# A two-helix minibinder against Portiera homoserine kinase

A phenylalanine, set among tyrosines and isoleucines on a pair of target helices, marks this site on homoserine kinase from Candidatus Portiera aleyrodidarum. Lysines border the hydrophobic patch around it. The binder has 66 residues, forming two helices joined by a loop. Every structure and every effect on binding described here comes from computation, not experiment.

Target sequence: MAVFTKLKKKQLILFLNSFNIKKIRKFKEVNQGTENSTFFINTENKKFVLTLFEQGEYKDLVFFIDLLKFLYSHCFPVAVPLKDKNNIRIKKLSGKNALLFPKLYGRHPKKPNIEQCSIIGKTLGKLHSISKYFKLKKQNLRDLNWIILNYYKVIFFLNKTDQKLMFNQIYLLKNLVKNLKIPQGILHGDLFRDNTLFYGNNICGLIDFYNGCTGNLLFDLAILINDWCSDKYGKIIEYKYKAILKNYIIERPFTKQELYIWPKMLCLTALRYWISRLLVINIFPGFQKLKPKEPKKYRDILISRCNKHLPSLN

Starting binder: SERERRLRELERQLKIAEKARRKAYKNRERLREKFESDGEFEVFMSFFDDLVEEIREEIRKVRRER

In the starting model, binder helix 2 lays F44, F47, F48 and L51 on the patch formed by target I148, Y151, I155 and F167. Helix 1 runs along target L149, Y152 and F156, while binder E40 and E54 pair with target K164 and K174. Each variant makes one edit to the running best and is compared with it.

## Helix 2 and the connecting loop

F44→L, in helix 2, is predicted to destabilize the complex. Leucine reaches the same target residues as phenylalanine: Y151, I155 and F167. The difference probably lies in the quality of the fit, since a smaller, branched side chain offers less surface to two aromatic neighbours than a flat ring does. The starting design remains the running best.

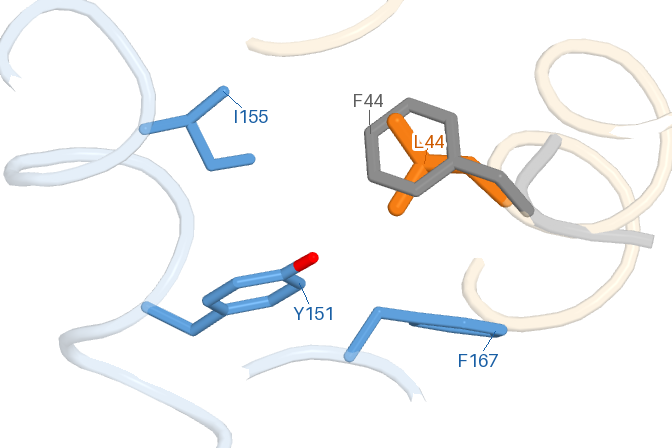
F44→L beside target Y151, I155 and F167, with the old side chain in gray, the new one in orange and the target's residues in blue. The close-ups each come from a single predicted structure, whose polar contacts are dashed; the discussion ignores those that don't recur across predictions.

E36→D, in the loop, ranks better. The glutamate has no consistent partner on the target, whereas the aspartate forms a salt bridge with target K160. The charge is unchanged, so the shorter side chain seems to hold its carboxylate in a more useful place. D36 is carried forward.

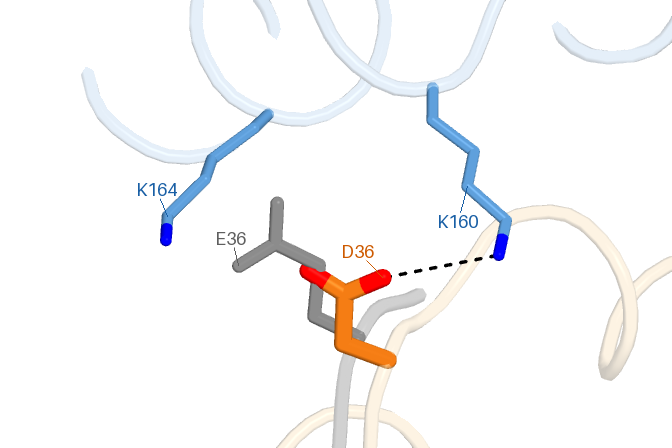
E36→D with target K160 and K164.

L51→V, in helix 2, brings a predicted gain. Leucine rests on target I148, and valine keeps that contact while adding target K174. Binder F47 also picks up target Y151. A more compact hydrophobic group may let this stretch of helix settle closer to the patch. The running best now carries E36→D/L51→V.

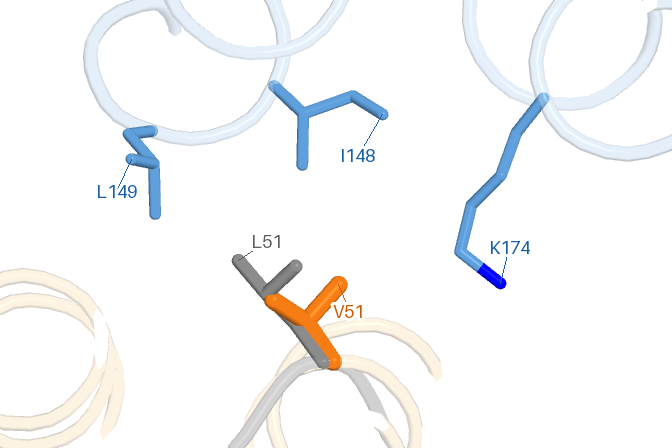
L51→V with target I148, L149 and K174.

F35→Y, in the loop, scores about level with the running best. The phenylalanine leans on target Q163, and the tyrosine makes a hydrogen bond to it instead. Binder K23 gains target F156, and binder K34 bonds to the backbone of target I155, but binder F47 and F48 lose target Y171 and Y152, respectively. These changes may cancel, and F35 stays.

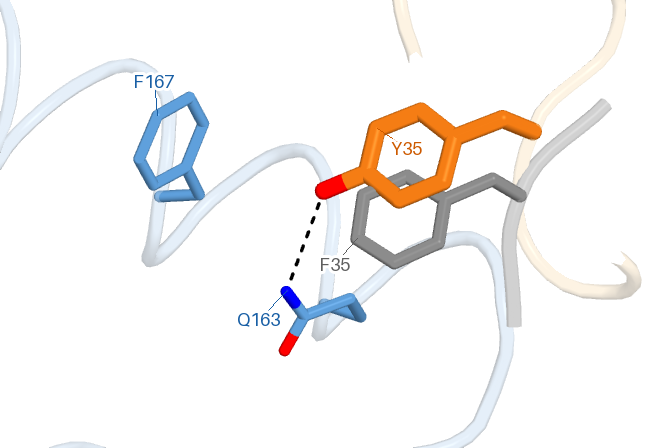
F35→Y with target Q163 and F167.

## The face and flanks of helix 1

Q13→R leaves the ranking essentially unchanged. Glutamine lies against target L149, and the longer arginine touches target N145 as well. Neither partner offers a negative charge to pair with, which may be why the extra reach earns nothing. The edit is not kept.

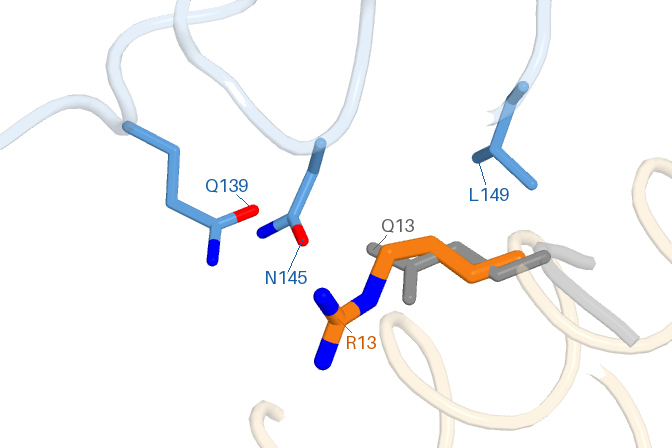
Q13→R with target Q139, N145 and L149.

A20→K is expected to make a much weaker binder. The alanine's methyl group sits against target Y152. Lysine instead contacts target L149 and hydrogen-bonds to target N150, and the whole binder shifts. Binder Q13 finds target Q139 and L141, but three contacts break: binder I16 with target L149, binder N27 with target F156, and the salt bridge from binder E40 to target K164. Binder R8 also ends up near the like-charged target K59. A long side chain apparently cannot fit here without displacing the helix, so A20 stays.

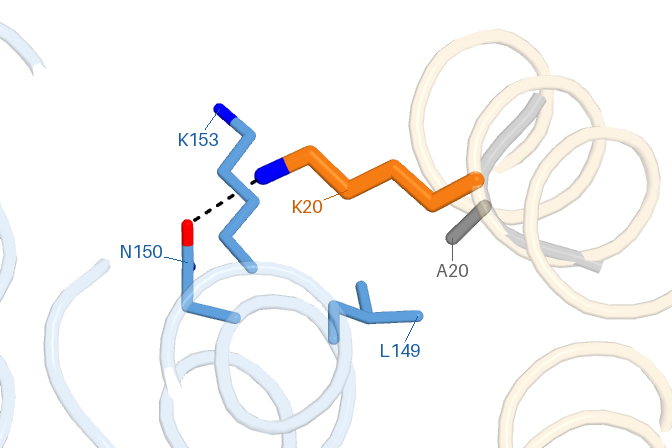
A20→K with target L149, N150 and K153, the old binder laid onto the new pose.

E11→R makes no appreciable difference to predicted binding. Neither side chain holds a contact with the target, so the reversed charge has little to act on. A hydrogen bond appears between binder Q13 and target N145 without improving the result, and the edit is dropped.

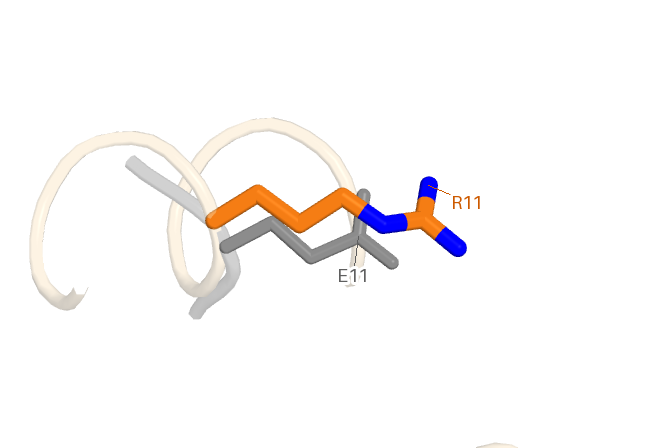
E11→R, with no target residue close enough to be drawn.

E9→K ranks about the same as the running best. Glutamate only grazes target Q139, while lysine lies more fully against it. Across the interface, binder F47 loses target Y151. This peripheral contact seems to be worth little, and E9 is retained.

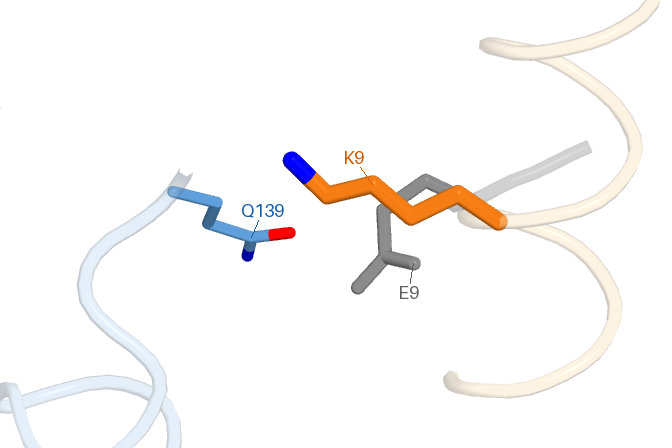
E9→K with target Q139.

K19→M brings neither a predicted gain nor a loss. Both side chains just skim target Y152, so the more hydrophobic methionine probably has little chance to bury itself. Binder Q13 gains a hydrogen bond to target N145, while binder F47 and F48 lose target Y171 and Y152, respectively. The running best is unchanged.

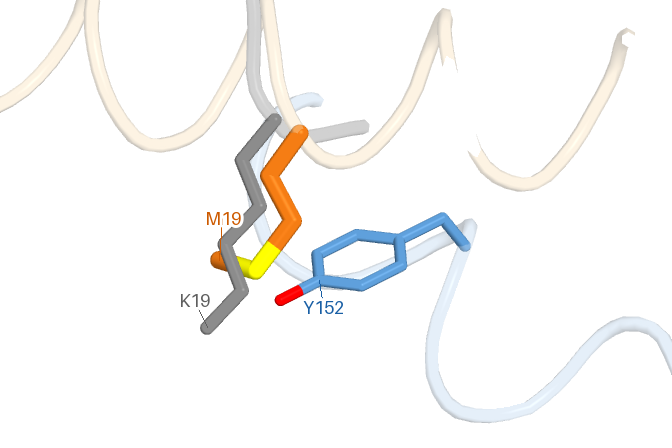
K19→M with target Y152.

E9→Q also scores on a par with the running best. Where glutamate makes only glancing contact with target Q139, glutamine both rests on it and hydrogen-bonds to it. An exposed bond like this competes with water, which may explain its small worth. Acid, base and amide all fare alike here, and E9 stays.

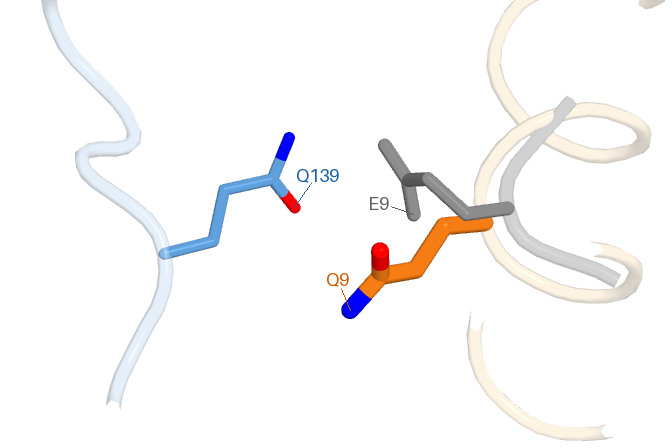
E9→Q with target Q139.

A20→L produces a large predicted loss. Leucine keeps the alanine's contact with target Y152 and adds target L149, a seemingly good hydrophobic match. However, binder N27 loses target F156, and binder F47 loses target Y151. Since a charged and a nonpolar replacement both do badly, size is the likely problem: alanine lets helix 1 lie close. The edit is discarded.

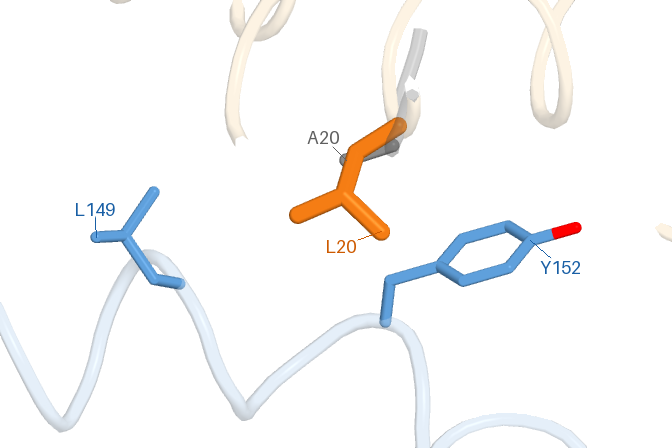
A20→L with target L149 and Y152.

## Acidic side chains facing target lysines

E54→M, in helix 2, scores far below the running best. The glutamate forms a salt bridge with target K174, which methionine cannot do. The variant has no reliably predicted placement, so its contacts cannot be read. A reasonable inference is that the acid helps locate this end of the helix, and E54 is kept.

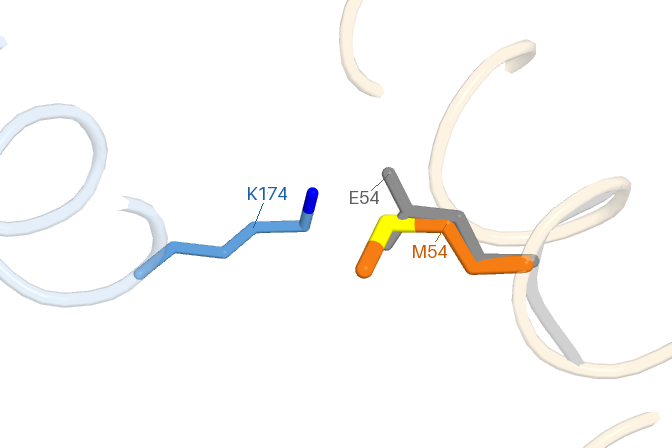
E54→M with target K174, the variant laid onto the earlier design's pose.

D36→G, in the loop, is predicted to destabilize the complex severely. It removes the carboxylate that pairs with target K160, and the model no longer settles on a trustworthy binding arrangement. The lost bridge may not be the whole explanation, because the starting design docks with a glutamate that lacks it too. Glycine could also loosen the turn that holds the two helices in register. D36 stays.

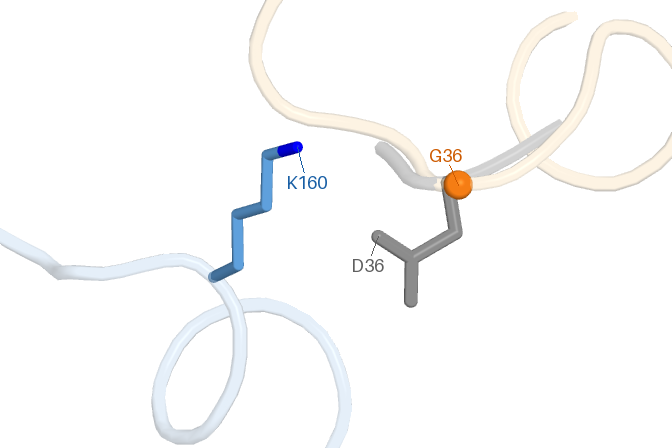
D36→G with target K160, the variant laid onto the earlier design's pose.

## The aromatic patch and the adjacent rim

F48→Y, in helix 2, ranks far better. In the running best, the phenylalanine lies against target Y151 and Y152. The tyrosine contacts target I148, L149 and Y152, and it hydrogen-bonds to the backbone of target I148 and Y152. Keeping a ring while adding a polar anchor to the main chain plausibly accounts for the gain.

The binder also shifts, so the hydroxyl's direct contribution cannot be separated from the new fit. Binder R12 gains a salt bridge with target E57, and binder Q13 moves onto target L141. Binder I16, A20 and N27 give up target L149, Y152 and F156, respectively, and binder R8 comes near the like-charged target K59. The running best becomes E36→D/F48→Y/L51→V.

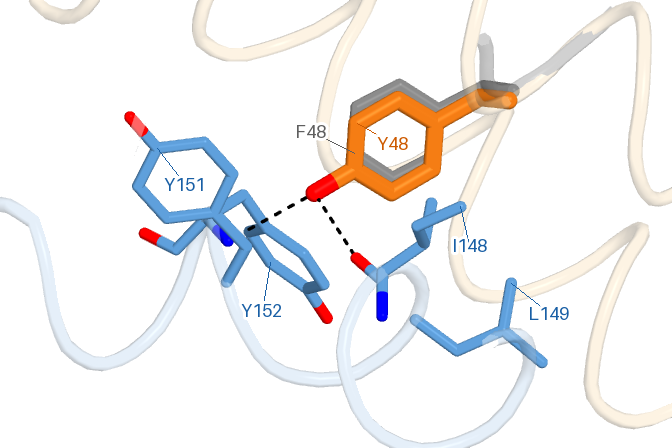
F48→Y with target I148, L149, Y151 and Y152, the old binder laid onto the new pose.

F44→Y, in helix 2, is expected to give a weaker binder. Phenylalanine now sits among target Y151, Y152 and F167. Tyrosine trades target Y152 for I155, and its hydroxyl shows no hydrogen bond to the target. On helix 1, binder R12 loses its bridge to target E57, and binder R5 approaches target K59, another positive charge. Binder Q13 moves from target L141 to L149, where binder I16 replaces A17. With leucine also ranking worse, this spot appears to suit a plain aromatic ring, and F44 stays.

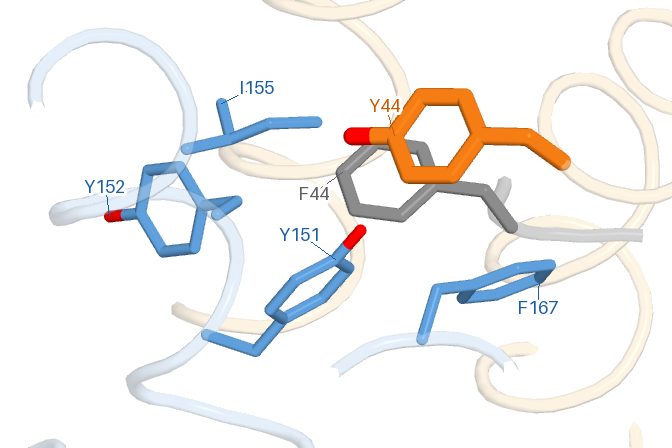
F44→Y with target Y151, Y152, I155 and F167.

Q13→E, in helix 1, scores far below the running best. Glutamine rests on target L141, but the glutamate variant cannot be placed with confidence, so no new contacts explain the loss. A negative charge may be costly against this leucine. Arginine is tolerated in the earlier pose, so charge in general need not be the obstacle. Q13 is retained.

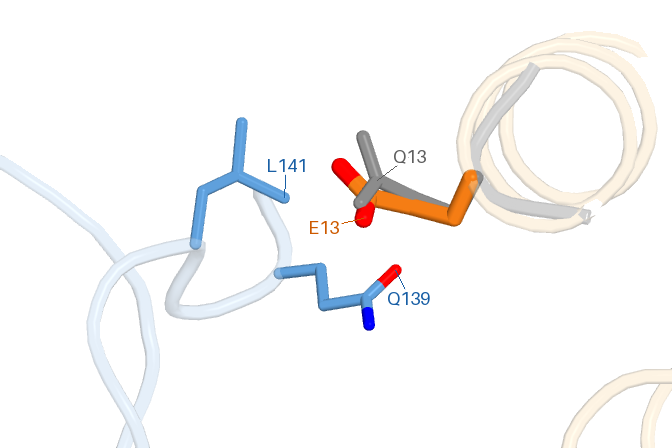
Q13→E with target Q139 and L141, the variant laid onto the earlier design's pose.

## The interface as a whole

The best design overall is E36→D/F48→Y/L51→V. It ranks far above the start, and its interface is predicted with confidence.

Final binder: SERERRLRELERQLKIAEKARRKAYKNRERLREKFDSDGEFEVFMSFYDDVVEEIREEIRKVRRER

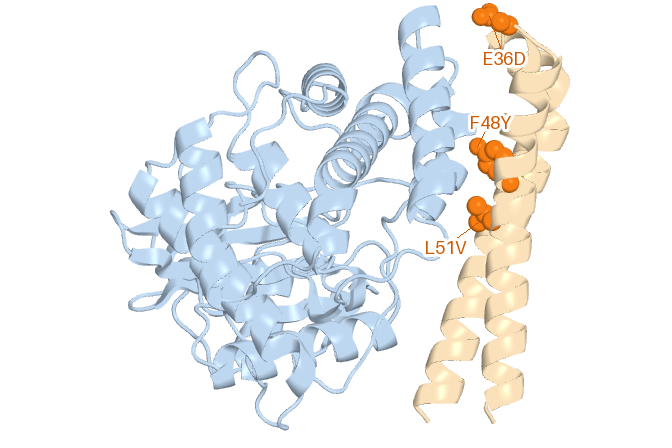
The whole final complex, with the target in pale blue, the binder in pale orange and the side chains that differ from the start as orange spheres.

The predictions favor an aromatic core on helix 2. Binder position 44 prefers phenylalanine against target Y151, Y152 and F167, while position 48 prefers a tyrosine that can bond to the target's backbone. Beside them, a compact valine at 51 suits target I148. Binder F47 spans target I148, F167, I170, Y171 and K174, and binder L31 and F35 cover target I155, though F47 and L31 are untested.

Around that core, the predictions favor acids facing the target's lysines: binder D36 with K160, and the untested E40 with K164 and D50 with K174. In the final pose, binder E54 hydrogen-bonds to target N145 instead of pairing with K174, so its apparent importance rests on the earlier arrangement. Helix 1 does best with a small residue at 20, and accepts glutamine at 13. Binder positions 9, 11 and 19 tolerate the edits tried, in the earlier pose, without a predicted gain.

The changes to avoid, on these predictions, are bulk at binder position 20, glutamate at 13, glycine at 36, methionine in place of the acid at 54, and leucine or tyrosine at 44.